Client: The target is an Fe-S metabolism associated domain protein from Microbacteriaceae.

Its sequence is: MEECQSPVFMFVEVVDGDVHVHAQAPAEAPTSRGFASILAQGLEGLPAEEVLAVPDDYPSTIGLDAAVSPLRMRGMTAMLGRVKRQVRERLAG

The starting minibinder is: PSKEEKEEEFNELLNRLRARMDEIKKQIKKIKGNSKKAEKRRKRLERLYDLVKEFIILLVKEYRAQQ

The two are predicted to dock like this:
Amino acid sequence: MEECQSPVFMFVEVVDGDVHVHAQAPAEAPTSRGFASILAQGLEGLPAEEVLAVPDDYPSTIGLDAAVSPLRMRGMTAMLGRVKRQVRERLAG
Amino acid sequence: PSKEEKEEEFNELLNRLRARMDEIKKQIKKIKGNSKKAEKRRKRLERLYDLVKEFIILLVKEYRAQQ
């Protein structure tokens, strides 16, 4: 089942209320890798509440569906969701 | 949607991403001083700028492959 799963590794830390994101994505998925890298660098160091305030459908709100397939849109949305879920988990303790 | 509407939506996406790049440049200019902390933050924002730029290139290639 792991070969059918998301190829993106994402690890999130919350240190003193600030978010730190680590992401790895395979080279054969350059669009997903690009988005994962942007999430990691763009969210790095932000307060947890600012990260959680990013809409779950952010890729759709900026119009990424104009350039990428529905499958890739679901993957990008899922990447953001995984970051936010890990932030919430870290905050809950 | 028509081909013209799809192209307009794609161009609007590119414009939003370019506007984001401009925002990053403005944030870089707001960082004062040459401390190690300031330089580290500046370098992270410069890397983010480059990542968005590369992402635009990838999106253009993806869009053209769908046409």
């Amino acid at each position: 089942m792991e070969e059918c799963q998301s190829p993106v590794f994402m690890f999130v830390e919350v240190v003193d209320g600030d978010v730190h994101v680590h992401a790895q994505a395979p080279a054969e998925a350059p669009t997903s890798r690009g988005f994962a890298s942007i999430l990691a660098q763009g969210l790095e160091g932000l307060p947890a509440e600012e990260v959680l305030a990013v809409p779950d459908d952010y890729p759709s709100t900026i119009g990424l569906d104009a350039a990428v397939s529905p499958l890739r849109m679901r993957g990008m949305t899922a990447m953001l969701g995984r970051v936010k879920r890990q932030v919430r988990e870290r905050l809950a303790g | 949607p028509s081909k013209e509407e799809k192209e307009e939506e794609f161009n609007e996406l590119l414009n939003r991403l370019r506007a984001r790049m401009d925002e990053i440049k403005k944030q870089i200019k707001k960082i004062k001083g040459n401390s190690k902390k300031a330089e580290k933050r500046r370098k992270r924002l410069e890397r983010l700028y480059d990542l968005v730029k590369e992402f635009i290139i990838l999106l253009v290639k993806e869009y053209r492959a769908q046409q």

Consultant: Every structure and outcome here is a model's prediction, and none has been measured experimentally.

Client: The binder's L59, in helix 2, rests against target L64 and A67. Tell me what L59A does to affinity.

Consultant: It lowers predicted affinity sharply. The candidate cannot be placed reliably on the target. Alanine is probably too short to cover the nonpolar patch that leucine reaches.

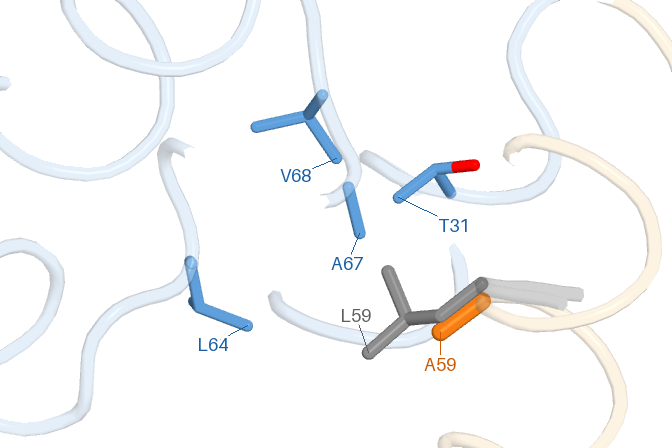
L59A is shown with the old side chain in gray, the new one in orange, and target T31, L64, A67 and V68 in blue. Here and below, any dashes link polar atoms that lie close in one sampled model; only those that persist from model to model count as bonds in the text.

Client: What happens to binding if we go with L59M, at that same contact with target L64 and A67?

Consultant: Predicted binding gets weaker, and the binding position is uncertain. Methionine costs less than alanine, which suggests that nonpolar bulk helps but leucine's branched shape fits better.

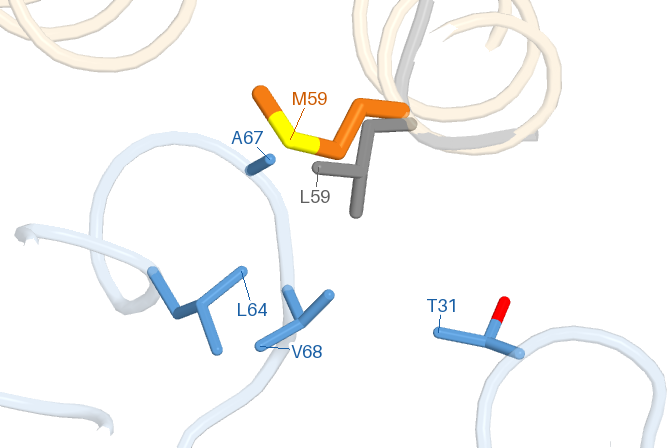
L59M is overlaid on the earlier design's pose, beside target T31, L64, A67 and V68.

Client: In helix 1, binder L13 touches target G63 and L64. Does L13V improve recognition of the target?

Consultant: No, predicted recognition worsens, with no dependable arrangement of the complex. Valine branches right beside the backbone, which may be awkward in a helix lying so close to the target.

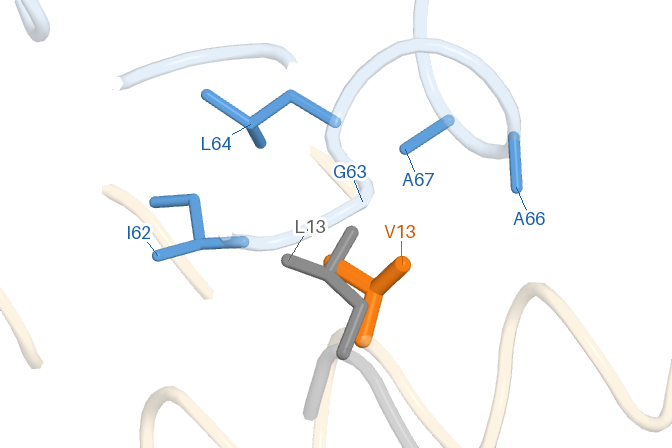
L13V appears with target I62, G63, L64, A66 and A67.

Client: Binder F10, also in helix 1, lies against target A66 and A67. Is binding gained or reduced with F10L?

Consultant: Greatly reduced, by prediction. The new contacts are unresolved, but a broad aromatic ring may cover those small alanines better than leucine can.

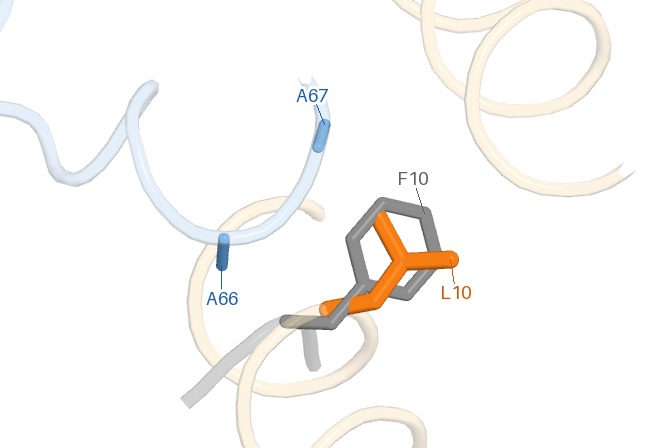
F10L is shown beside target A66 and A67.

Client: Binder R47 in helix 2 leans on target Q41. Is the R47Q variant an improvement for binding over the working design, still our starting sequence?

Consultant: No, it's a predicted step backward, without a clear docking position. Glutamine is shorter and uncharged, so arginine's reach or charge may matter here.

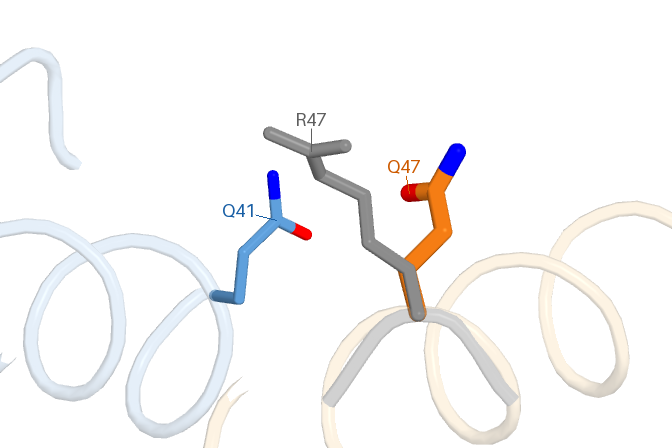
R47Q is shown with target Q41.

Client: Binder L13 meets target G63 and L64, binder R20 in helix 1 has no consistent partner, and binder V52 in helix 2 meets target I38. What does L13R+R20A+V52P do to affinity?

Consultant: It lowers expected affinity and leaves the placement in doubt. Proline could distort helix 2, or arginine could crowd the target's surface, but these substitutions can't be judged separately.

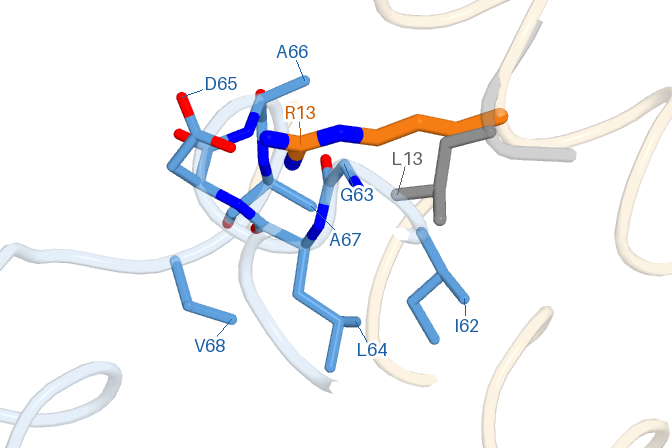
L13R is overlaid on the earlier design's pose, near target residues I62 through V68.

Client: Binder R44 in helix 2 sits against target E44. Tell me what R44H does to affinity.

Consultant: It leaves predicted affinity about unchanged, so R44 stays. Histidine touches target Q41 and E44 and hydrogen bonds to the side chain and backbone of Q41. Those bonds may simply make up for whatever arginine provides.

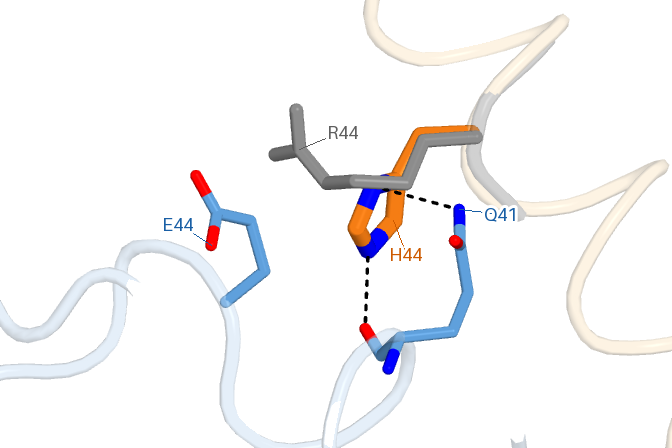
R44H appears alongside target Q41 and E44.

Client: Binder L51 in helix 2 contacts target S37 and Q41. What happens to binding if we go with L51A?

Consultant: It improves in the prediction, and L51A enters the working design. Alanine keeps the contact with target S37. Both of leucine's partners are polar, so a small side chain may let the helices settle together without pressing a bulky greasy group against them.

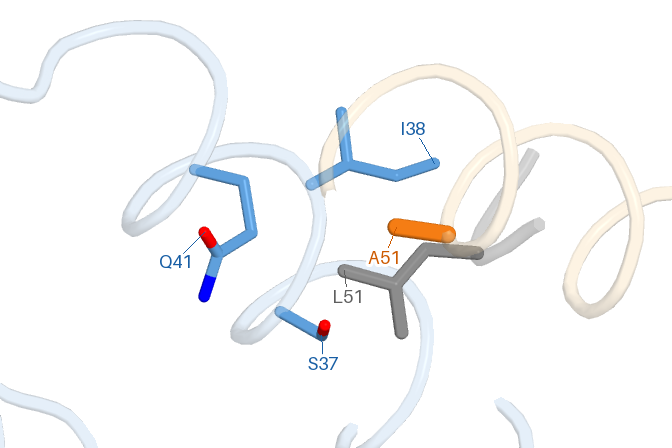
L51A is shown with target S37, I38 and Q41.

Client: With A51 in place, binder F10 rests on target A67. Does F10L confer improved recognition in this setting?

Consultant: No, modelled recognition worsens. Leucine only grazes target A66 and A67, and a new contact between binder E62 and target V68 doesn't compensate. This again suggests that the ring's coverage matters.

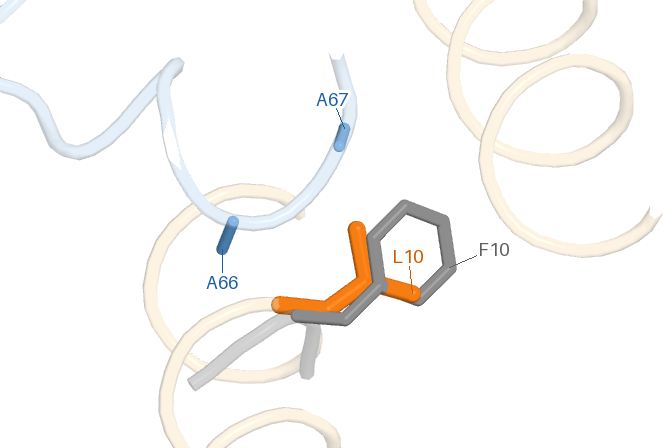
F10L appears next to target A66 and A67.

Client: Besides F10 on target A67, the binder has L58 against target P30 and Y63 brushing target A66, both from helix 2. Is binding gained or reduced with F10D+L58V+Y63F?

Consultant: Predicted binding is heavily reduced, and no trustworthy complex emerges. Putting charged aspartate against a nonpolar patch is a plausible cause, though the other substitutions may contribute.

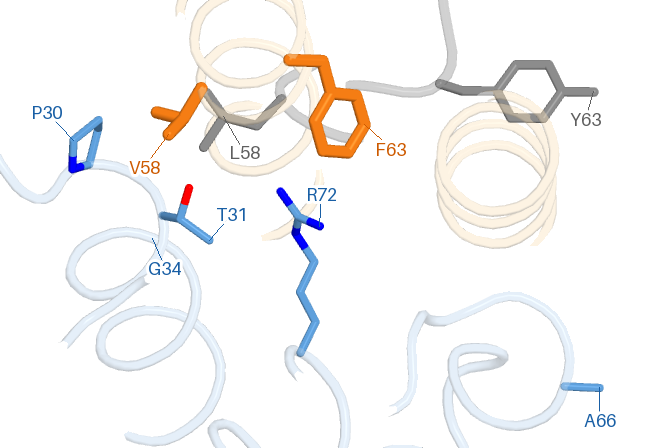
L58V+Y63F is shown with target P30, T31, G34, A66 and R72.

Client: Binder F55 in helix 2 nestles among target T31, G34, F35, I38, L64 and M76. Is the F55H variant an improvement over the working design?

Consultant: No, it's a large step backward in predicted binding, with no settled position on the target. Histidine keeps a ring but is smaller and more polar, which probably suits this largely hydrophobic pocket poorly.

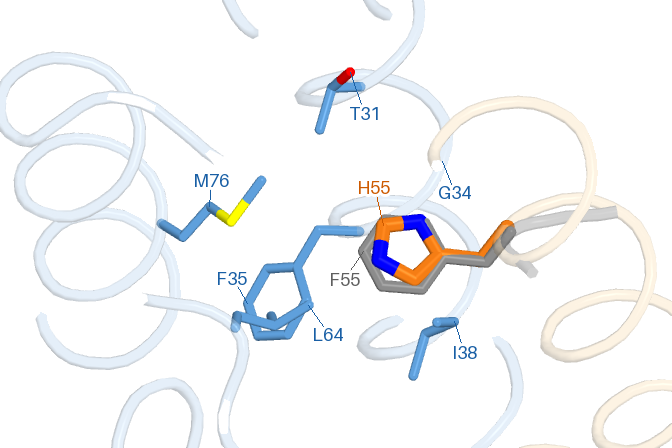
F55H is shown among target T31, G34, F35, I38, L64 and M76.

Client: Back to binder L13, beside target G63 and L64. What does L13P do to the binder's affinity?

Consultant: It lowers computed affinity steeply, and the contacts can't be assigned. Proline lacks the backbone NH used in helical hydrogen bonding, so it may disrupt this stretch of helix 1.

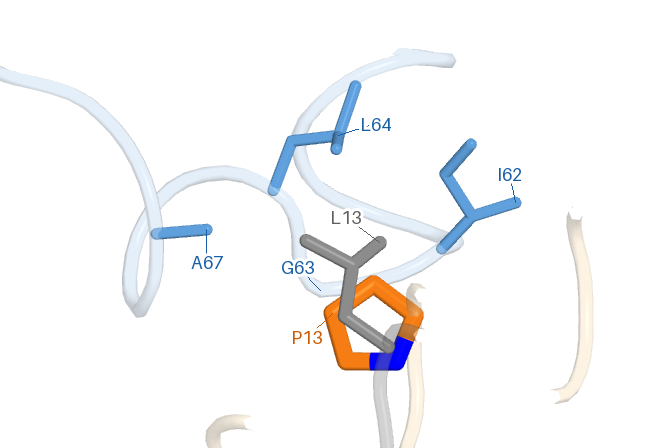
L13P appears with target I62, G63, L64 and A67.

Client: In binder helix 2, L48 touches target I38, Q41 and G42, while F55 fills its pocket and Y63 skims target A66. Tell me what L48F+F55L+Y63K does to affinity.

Consultant: It lowers predicted affinity a great deal, leaving the binding mode unclear. Losing the pocket's aromatic ring and adding bulk against target G42 could both hurt, but no single substitution can take the blame.

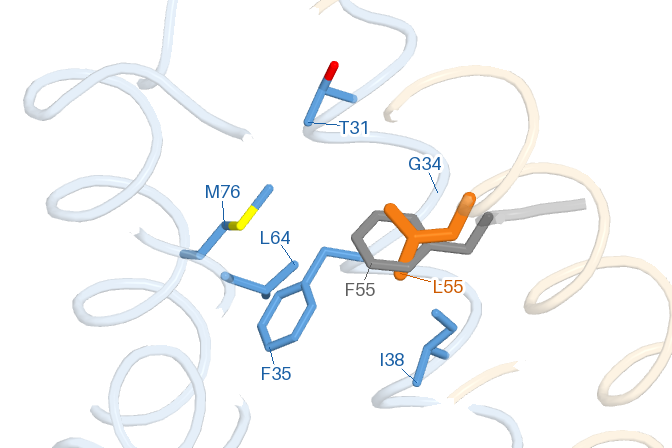
F55L is shown among target T31, G34, F35, I38, L64 and M76.

Client: Binder L58 lies against target P30. What happens to binding if we go with L58P?

Consultant: It's predicted to improve, so L58P joins L51A in the working design. Proline touches both P30 and T31 of the target. Binder F10 picks up target A66 and binder E62 picks up target V68, while binder F55 loses target M76. Proline often harms a helix, but here its compact ring, or a small bend, may bring the surfaces into a better fit.

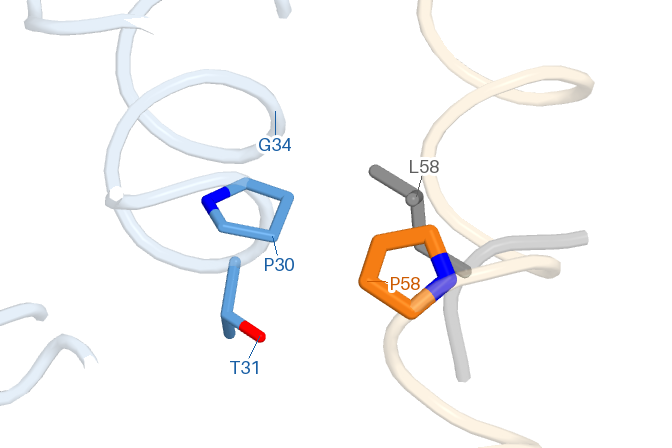
L58P is shown beside target P30, T31 and G34.

Client: Binder R44 still meets target E44. Does R44E confer improved recognition of the target?

Consultant: No, predicted recognition becomes much worse. The glutamate finds no lasting partner, and binder F10 loses target A66. Repulsion from the negatively charged target E44 is a likely contributor, one that a mostly neutral histidine would avoid.

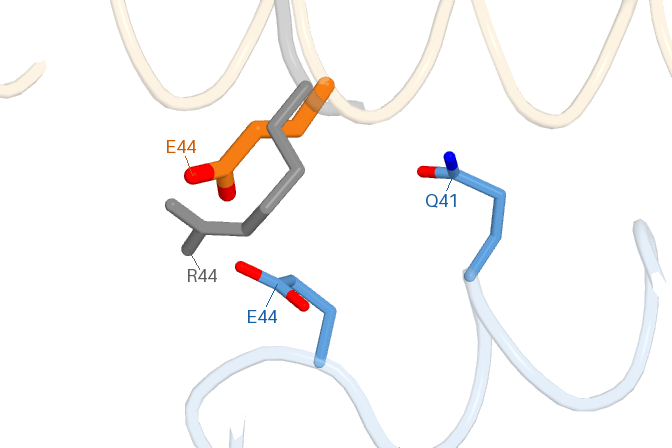
R44E appears with target Q41 and E44.

Client: Binder L48 now sits against target Q41 and G42. Is binding gained or reduced with L48K?

Consultant: Sharply reduced, in the model, and the candidate has no reliable placement. Leucine can lie over the surface that a glycine leaves open, whereas lysine would probably have to bury its charge there.

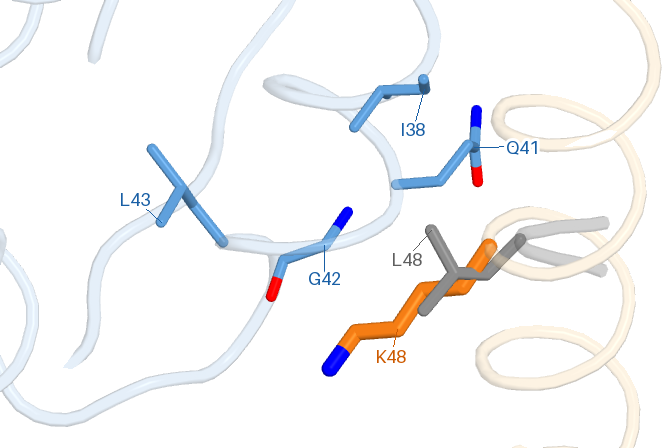
L48K is overlaid on the earlier design's pose, with target I38, Q41, G42 and L43.

Client: In binder helix 1, E9 grazes target A66, L13 contacts target G63 and L64, and R20 just reaches target Y58. Is the E9R+L13S+R20Y variant an improvement over the working design?

Consultant: Yes, a predicted improvement in binding, and all three substitutions are carried forward. Binder S13 hydrogen bonds to the backbone of target G63 and touches target A66 and A67. Binder Y20 hydrogen bonds to target Y58 and lies against it and target I62, while binder R9 only brushes target D65 and A66.

The neighbors adjust too. Binder R16 trades its hydrogen bond to the backbone of target I62 for bonds to the backbones of target S60 and T61, and it now touches target G63. Binder F10 loses target A66, and binder L48 loses target Q41. A small polar serine may suit the exposed loop backbone while tyrosine adds aromatic contact, but their shares of the gain are unknown.

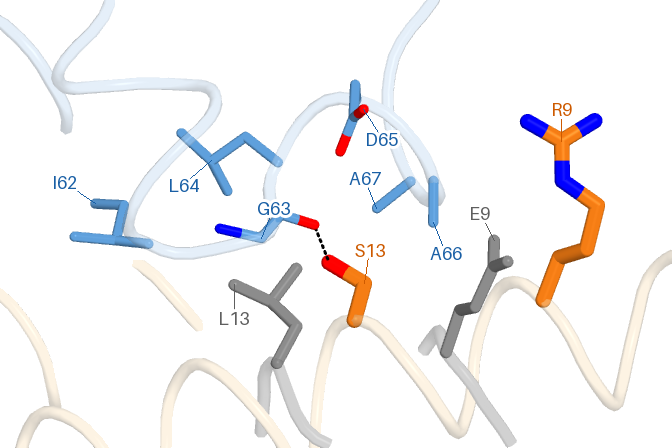
L13S+E9R is shown with target residues I62 through A67.

Client: Binder R44 now hydrogen bonds to the backbone of target G42 and contacts target G42 and L46. What does R44K do to affinity?

Consultant: It lowers predicted affinity severely, so R44 stays. Lysine keeps the charge, the hydrogen bond and the contact with target L46, losing only the close fit against target G42. The contacts don't explain so large a drop, though positive charge alone appears insufficient.

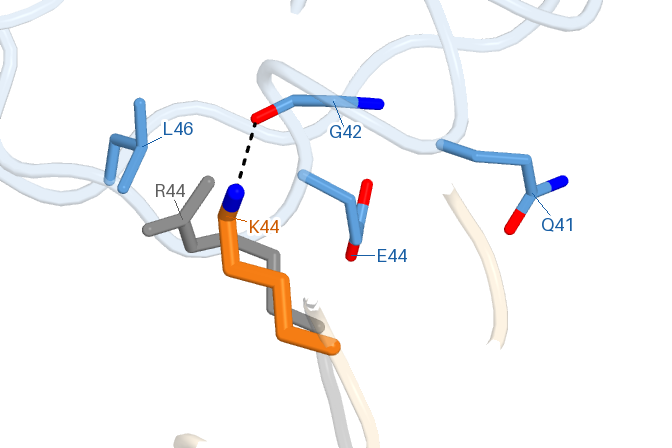
R44K appears beside target Q41, G42, E44 and L46.

Client: Binder E12 in helix 1 has no regular contact with the target. Tell me what E12R does to affinity.

Consultant: It leaves expected affinity essentially unchanged and isn't adopted. Arginine finds no stable partner either, so this position probably lies outside the interface.

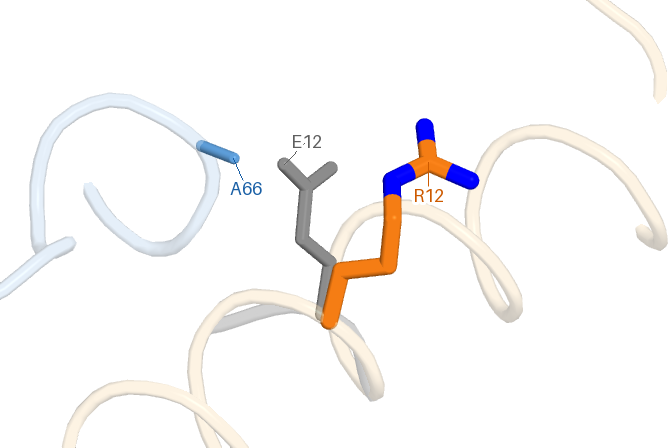
E12R is shown with target A66.

Client: Which design comes out best overall?

Consultant: The one carrying E9R+L13S+R20Y+L51A+L58P, which is predicted to bind far better than the start and has a confidently modelled interface.

Its sequence is: PSKEEKEERFNESLNRLRAYMDEIKKQIKKIKGNSKKAEKRRKRLERLYDAVKEFIIPLVKEYRAQQ

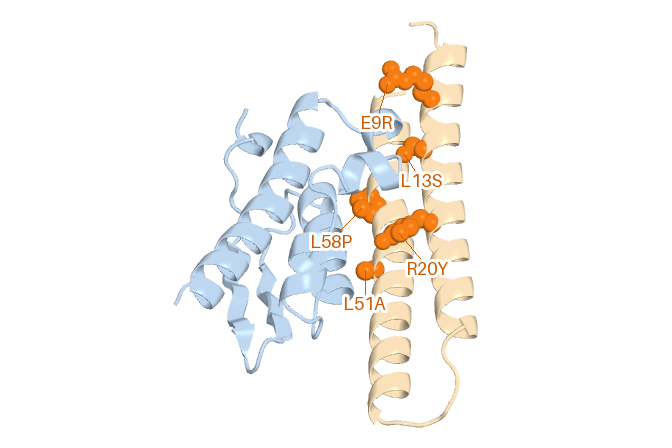
The whole final complex shows the target in pale blue and the binder in pale orange, with side chains that differ from the start as orange spheres.

Client: So what does this target want from a binder?

Consultant: The predictions favor a hydrophobic center on binder helix 2, with phenylalanine at 55 in the pocket formed by target T31, G34, F35, I38, L64 and M76. They also favor keeping the binder's aromatic F10 and its leucines at 48 and 59, although L59 isn't among the final design's steady contacts. Beside that center, compact residues do well: alanine at binder position 51, finally against target I38 and Q41, and proline at 58, against target P30.

Around these, the favored design makes polar contacts. Binder S13 and R16 bond to the target's backbone from S60 to G63, and binder Y20 pairs with target Y58, though S13 and Y20 are supported only as a package with R9. The binder's arginines at 44 and 47 bond to target G42 and Q41, respectively. Binder K40 and E62 form salt bridges with target D18 and R72, but no candidate tests their worth.

The predictions disfavor shrinking the anchors at binder positions 10 and 59, putting polar or charged residues at 48 or 55, valine or proline at 13, and glutamate at 44. They also warn against trusting conservative swaps, since L59M and R44K both lose ground.